The surface that our binder covered was made mostly of loops, with a few strands among them. It belonged to an SH3 domain-containing protein from Streptomyces, and it offered exposed tyrosines, small hydrophobic patches, scattered charges and stretches of accessible backbone.

Here is the target: MGAGIATAPTASAASLPKSCIPAYGVPNKATEAVNLRSGPGTKYKSLGILSKGTRFTPSCMTKGASWLYGKVGNGPNKGKNGWVYGAYMKQAV

And here is the starting design, a minibinder of 64 residues: QSREEIIRLIRMRNAVMKRIRRRIRAAAGPAAGAPVPPEPPIDEDSPLGELLFEIQLRLNRLLQ

Structure prediction before any mutation:
Amino acid sequence: MGAGIATAPTASAASLPKSCIPAYGVPNKATEAVNLRSGPGTKYKSLGILSKGTRFTPSCMTKGASWLYGKVGNGPNKGKNGWVYGAYMKQAV
Amino acid sequence: QSREEIIRLIRMRNAVMKRIRRRIRAAAGPAAGAPVPPEPPIDEDSPLGELLFEIQLRLNRLLQ
Repeated sequence: MGAGIATAPTASAASLPKSCIPAYGVPNKATEAVNLRSGPGTKYKSLGILSKGTRFTPSCMTKGASWLYGKVGNGPNKGKNGWVYGAYMKQAV
Repeated sequence: QSREEIIRLIRMRNAVMKRIRRRIRAAAGPAAGAPVPPEPPIDEDSPLGELLFEIQLRLNRLLQ
């Protein structure tokens, strides 16, 4: 649980980059193997790798949708939260 | 109607992201056999970055 009392990921974003913008929770699917990172950028460590086809439900994004924050929906990293490179995600239609 | 607009926006975003992926693969060269492809920054102030942002904002509004 994030701060333990937050009812949702902090839309307040006061402690995050200004570009952490709420995103709708429609499932995405990884189009490539993609890092699940601790922050929005390659300087943040990888918490694991999501294989192509892994489902991911975003809740927050950086400006320009470069990075998406959300929850992993299946696979070995199911249930983990983290940041993924947005270009490697496809939204379900 | 809203449904048609949502579908069009999703398709547009997916197409833009697909073009970005193609550019990344082209820049990476012939056989970037790395387990995870490169994650180059997207210039958020470029026309492409601004387009992605506006698409997502409109999707958020329509899906709320």

All the structures and binding effects that follow were computed, and none was measured.

The binder had two helices joined by a long, proline-rich loop. Its first helix lay along the target's Y85 to V93, its loop crossed the region around the target's N35, R37 and W67, and its second helix reached the target's I21, Y24 and M61. Each design made one swap in the current lead and was compared with it.

We begin in the first helix with R21M, which ranked about the same as the starting design. The arginine had rested against the target's T31, E32, A87 and Y88 and hydrogen-bonded to the backbone of A87. Methionine kept only the contacts with E32 and Y88, so the charge and the hydrogen bond appeared dispensable in this setting. The swap was not kept.

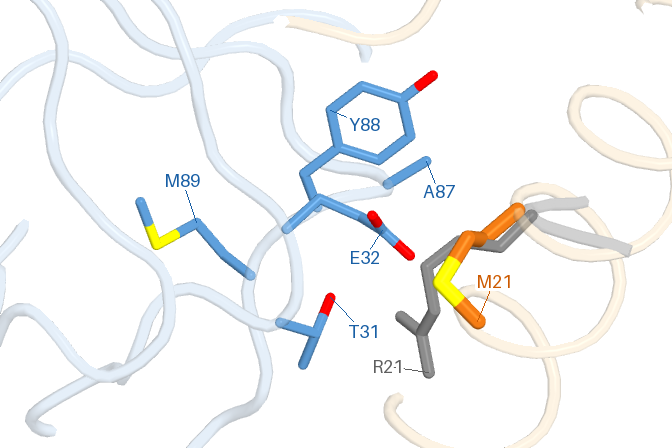
R21M is shown near target T31, E32, A87 and Y88, with the old side chain in gray, the new one in orange and target residues in blue. Throughout, dashed lines are the polar contacts of just the one model drawn; some don't hold up in repeat predictions, and the text doesn't count them.

In the binder's loop, E44S left the ranking essentially unchanged. Glutamate had lain against the target's K63, and serine did likewise. Despite their opposite charges, the glutamate and lysine had formed no salt bridge, which may be why the charge was not missed. The starting design remained the current lead.

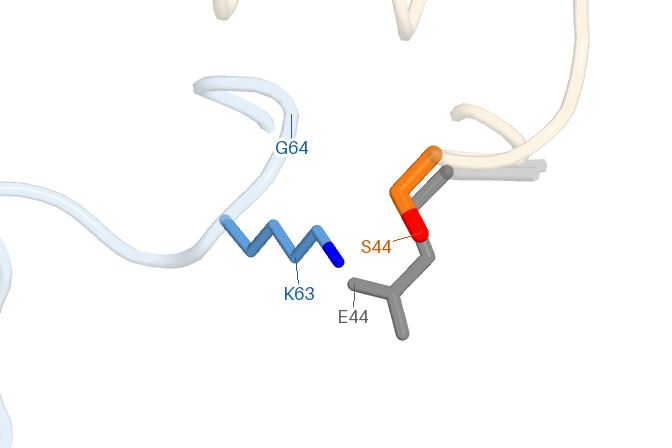
E44S is shown beside target K63 and G64.

With M17R, in the first helix, the modelled interaction got stronger. Methionine had simply touched the target's G86 and A87. Arginine lay against A87 and M89 and made hydrogen bonds to N28 and to the backbone of G86 and M89. Nearby, the binder's R11 reached the target's V93, and its R13 gained a hydrogen bond to the target's Q91. Backbone carbonyls accept hydrogen bonds, so the likely benefit was a donor on a side chain long enough to reach them. This design became the current lead.

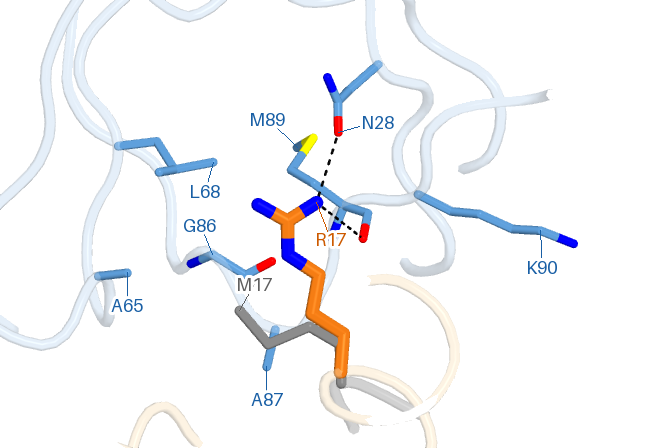
M17R is shown among target N28, G86, A87 and M89.

One helical turn along, I20R ranked far worse. Isoleucine had sat against the target's A87, whereas with arginine the binder could not be placed reliably, leaving no new contacts to interpret. A long, charged side chain may have been hard to fit where a compact hydrophobic one had served.

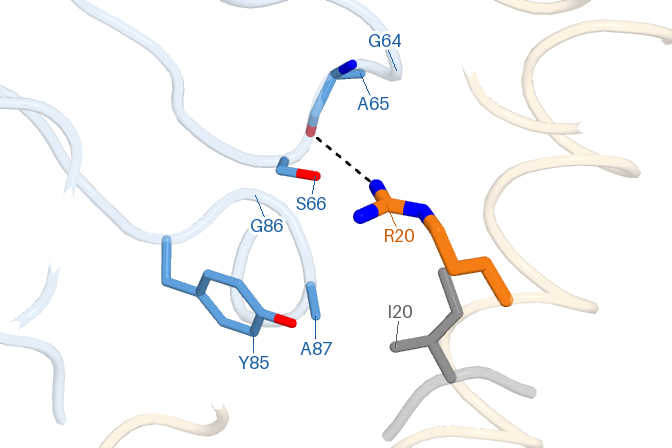
I20R is shown with target S66, Y85, G86 and A87.

Nearer the start of that helix, R11L made no real difference to the ranking. Leucine touched the target's V93 just as arginine had, and the binder's R17 added a contact with the target's G86. A more hydrophobic partner for the valine apparently offered no advantage, and arginine stayed.

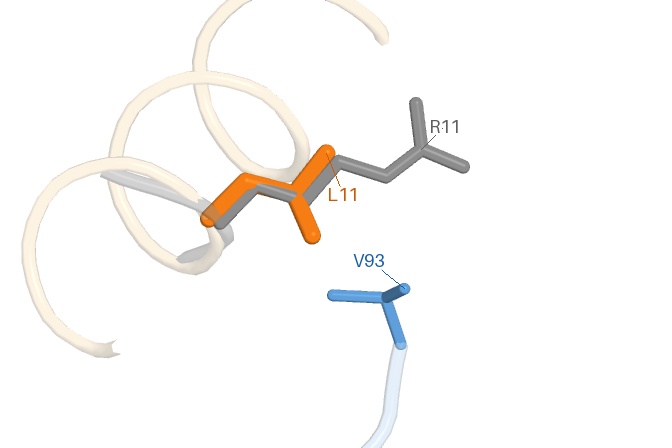
R11L is shown next to target V93.

In the second helix, N60K made the modelled interaction much weaker. Asparagine had hydrogen-bonded to the backbone of the target's P22 and Y24 while resting against Y24. Lysine found no lasting contact, and distant parts of the binder lost contacts with the target's E32, A33 and Y88. A short amide can both donate and accept hydrogen bonds, and the longer lysine, which only donates, probably could not match that stretch of backbone.

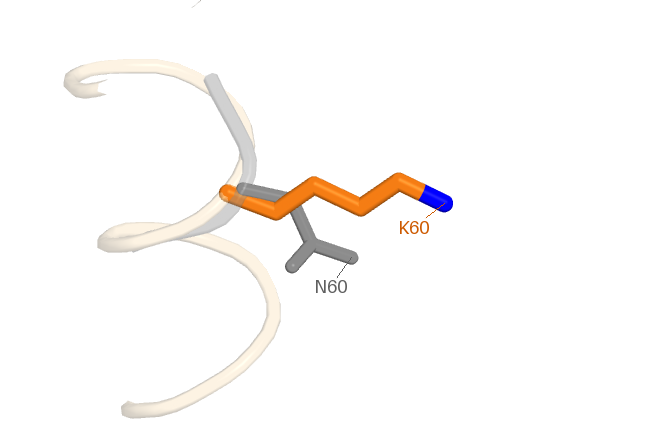
N60K is shown with the old binder laid onto the new pose and no target residue close enough to be drawn.

The loop swap E39D ranked worse than the current lead. Glutamate had formed a salt bridge with the target's R37, hydrogen-bonded to N35, and lain against T42, W67 and Y85. Aspartate preserved the salt bridge and the T42 contact but gave up the rest, and the binder's V36 slipped away from the target's A33 and V34. The charge was the same, so the cost seemed to come from a side chain shorter by one carbon.

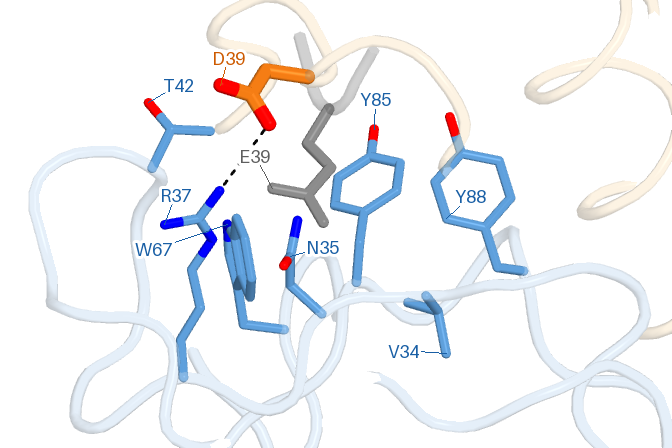
E39D is shown among target N35, R37, T42, W67 and Y85.

L51I, in the second helix, was expected neither to help nor to hurt. Neither leucine nor isoleucine held a consistent contact with the target, so this modest change of shape had little obvious bearing on the interface. The current lead stood.

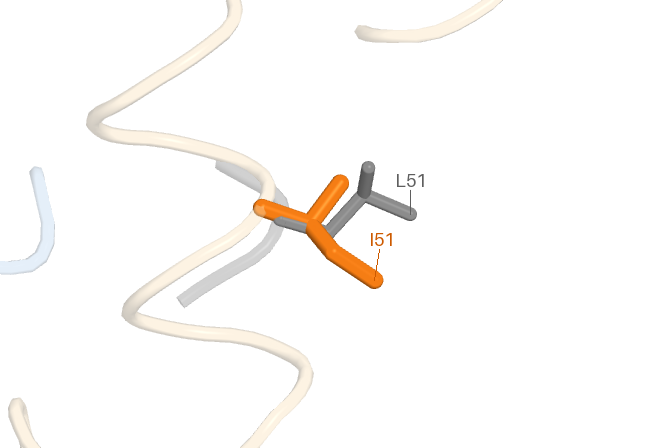
L51I is shown with no target residue close enough to be drawn.

Back in the first helix, R17K ranked about level with the current lead. Lysine lost arginine's hydrogen bond to the target's N28 but kept those to the backbone of G86 and M89. That suggested that the backbone bonds, perhaps with the positive charge, explained arginine's advantage over methionine, and that N28 mattered less. Arginine was retained.

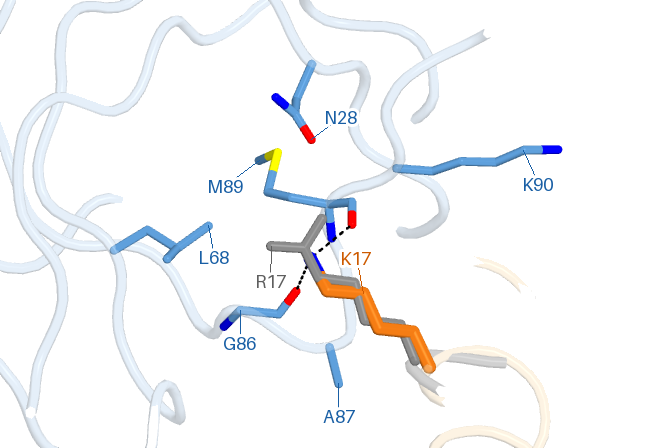
R17K is shown with target N28, G86, A87 and M89.

At the binder's C-terminus, Q64Y was expected to hurt. Glutamine had rested on the target's Y24, while tyrosine left it and only grazed A23. Two aromatic rings can stack well, but these did not meet, and the lost contact may account for the decline.

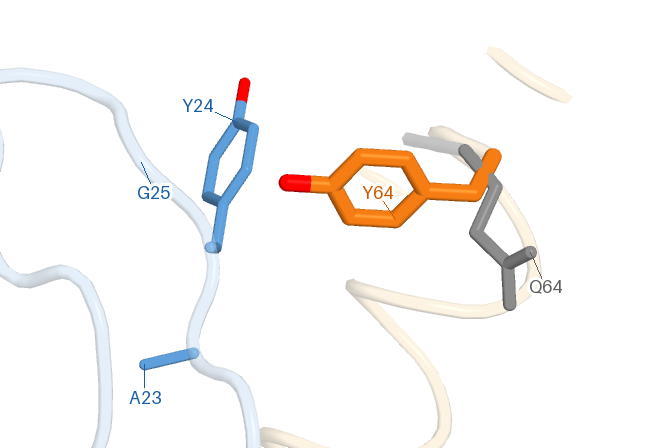
Q64Y is shown beside target A23, Y24 and G25.

The design carrying F53H, in the second helix, ranked better. Phenylalanine had nestled against the target's I21, M61 and K63. Histidine preserved all of that, and it also touched G64 and hydrogen-bonded to its backbone. A ring bearing nitrogens seemed well suited to a hydrophobic patch with exposed backbone at its edge. This became the current lead, now carrying both M17R and F53H.

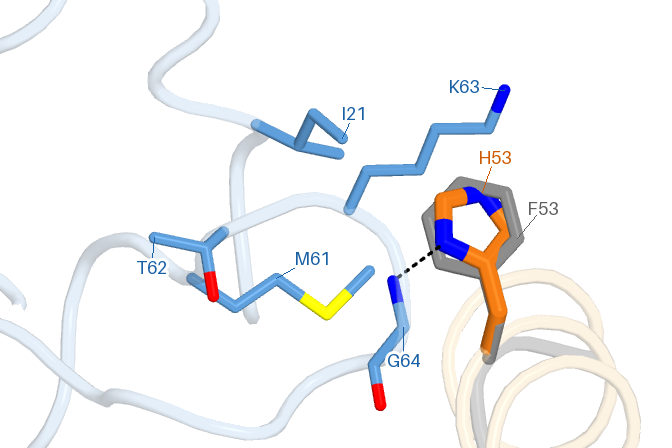
F53H is shown among target I21, M61, K63 and G64.

The modelled interaction got weaker with R13N, in the first helix. Arginine had hydrogen-bonded to the target's Q91, which asparagine scarcely reached. Although some contacts appeared elsewhere, the binder's R11 no longer touched the target's V93, and its R17 no longer lay against the target's M89. Asparagine can make hydrogen bonds too, but it was probably too short here.

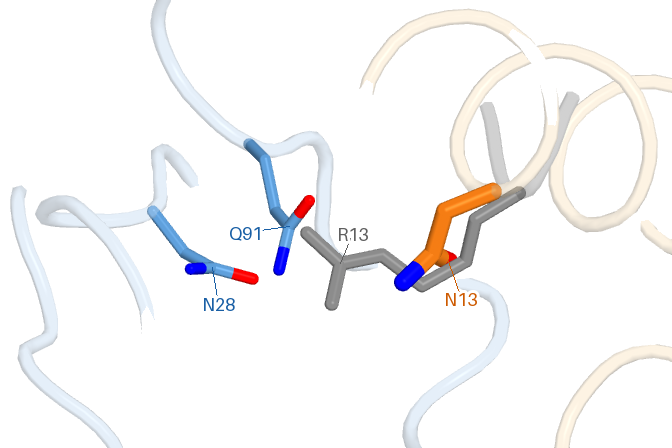
R13N is shown near target N28 and Q91.

Toward the far end of the same helix, I24L ranked worse. Both side chains lay against the target's Y85 and Y88, and the only contact lost was between the binder's R21 and the target's E32. The contacts did not fully explain the result, though isoleucine's branching may have fitted the tyrosines more closely.

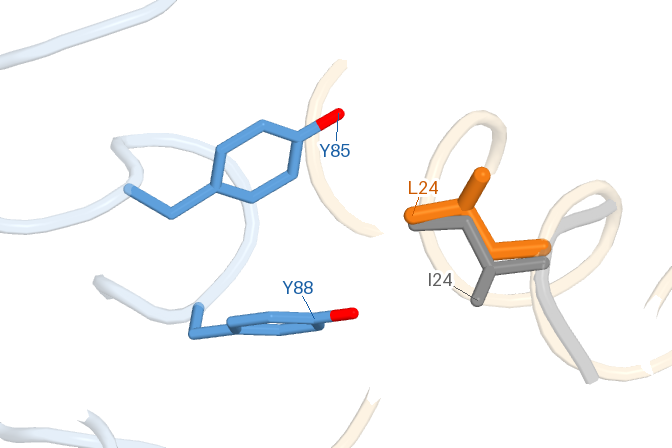
I24L is shown against target Y85 and Y88.

Reversing a charge in the loop, E39K was expected to hurt a great deal. Of glutamate's partners on the target, lysine kept only T42, losing the salt bridge to R37, the hydrogen bond to N35 and the contacts with W67 and Y85. A positive side chain would plausibly be repelled by R37. Together with the aspartate result, this suggested that the site needed both negative charge and sufficient reach.

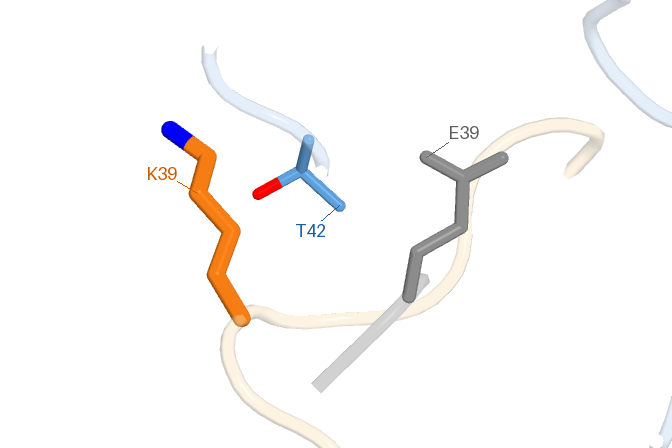
E39K is shown near target T42, with the old binder laid onto the new pose.

G49Q, in the second helix, weakened the modelled interaction. Glycine had only brushed the target's G64, whereas glutamine lay against G64 and S66 and hydrogen-bonded to Y85. However, the backbone of the binder's P40 lost its own bond to that tyrosine, and the binder's R21 and I24 lost contact with the target's E32 and Y88, respectively. The new side chain seemed to disturb more than it contributed.

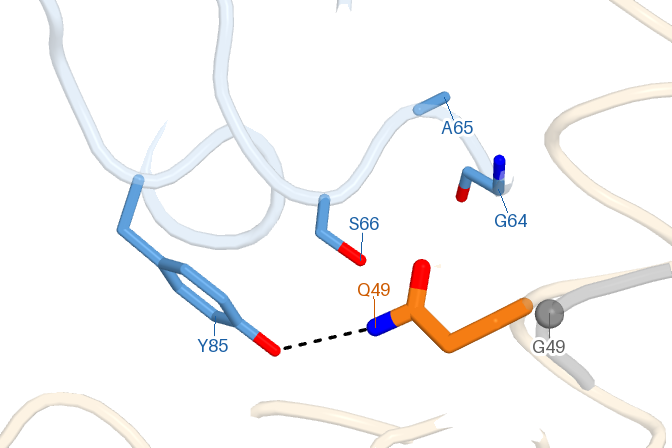
G49Q is shown with target G64, A65, S66 and Y85.

The design with R17I, in the first helix, ranked far worse. Isoleucine touched the target's G86 and A87, much as methionine once had, but could make none of arginine's hydrogen bonds to N28, G86 or M89. The binder's R13 also lost its bond to the target's Q91. Across the side chains tried at position 17, long, positively charged donors appeared to suit the site better than hydrophobic groups.

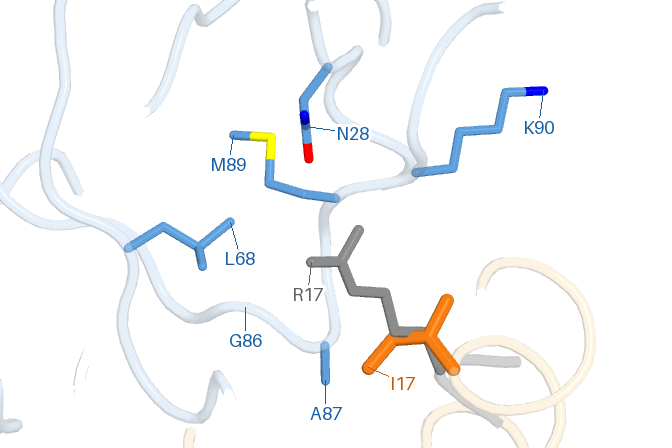
R17I is shown among target N28, G86, A87 and M89.

A turn farther on, R21L made the modelled interaction far weaker. Leucine held on to the target's Y88 but lost T31, E32 and A87, including the backbone hydrogen bond, and the binder's R17 lost its bond to the target's N28. Methionine had been tolerated here without a charge or that backbone bond, but it had still reached E32. A long, unbranched chain may therefore have been what counted, although the two swaps were made in different leads.

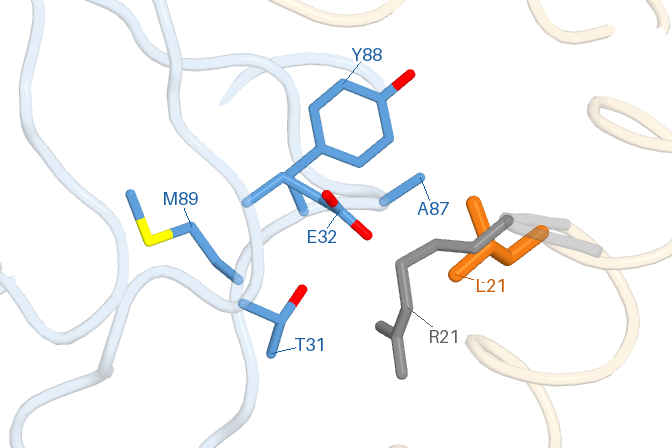
R21L is shown with target T31, E32, A87 and Y88.

Also in the first helix, N14D left the ranking about where it was. Aspartate kept asparagine's hydrogen bond to the backbone of the target's Q91 and added a contact with K90. Meanwhile, the binder's I10 and R11 lost touch with the target's V93, and its R13 lost the bond to Q91. Gains and losses may have cancelled, and the swap was not kept.

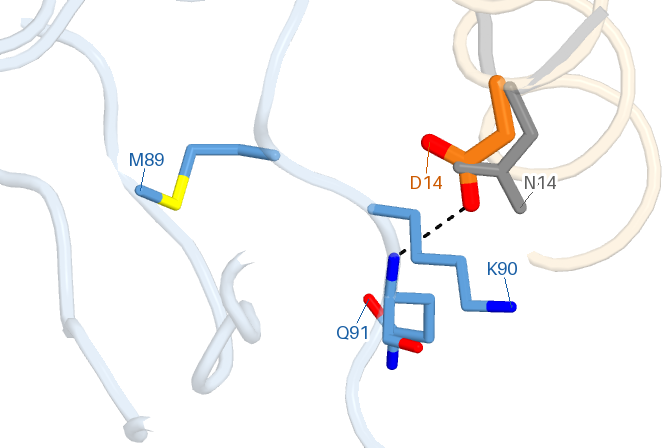
N14D is shown beside target M89, K90 and Q91.

The best design overall was thus the one carrying M17R and F53H. It ranked far better than the starting design, and its interface was predicted with confidence.

Here is its sequence: QSREEIIRLIRMRNAVRKRIRRRIRAAAGPAAGAPVPPEPPIDEDSPLGELLHEIQLRLNRLLQ

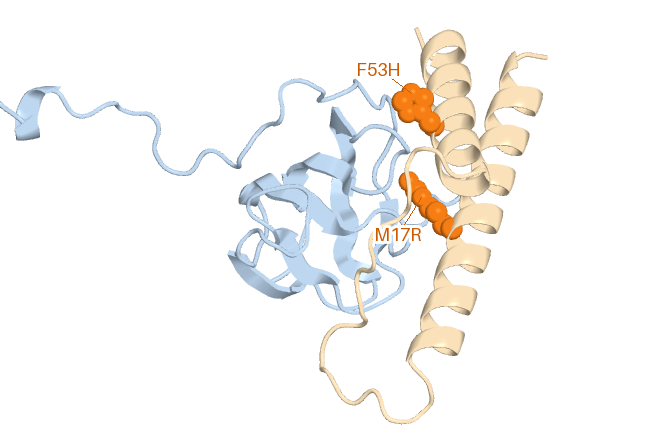
The whole final complex is shown with the target in pale blue, the binder in pale orange and the side chains changed by M17R and F53H as orange spheres.

So what did this target want from a binder? The predictions favored side chains that could hydrogen-bond to its exposed backbone: arginine or lysine at binder position 17 for the target's G86 and M89, histidine at 53 for its G64 and the adjoining hydrophobic patch, and asparagine at 60 for its P22 and Y24. In the binder's loop, they favored glutamate at 39, with the charge to pair with the target's R37 and the length to reach N35, W67 and Y85. Along the first helix, they preferred isoleucine at 20 and 24, arginine at 13, and a long chain such as arginine or methionine at 21.

The predictions argued most strongly against a positive charge at binder positions 20, 39 and 60, and against branched hydrophobic side chains at 17 and 21. They also disfavored shortening 13 or 39 and adding bulk at 49 or 64, while the swaps tried at 11, 14, 44 and 51 mattered little. The swaps expected to help kept a side chain against the patch it already covered and added hydrogen bonds to the target's backbone.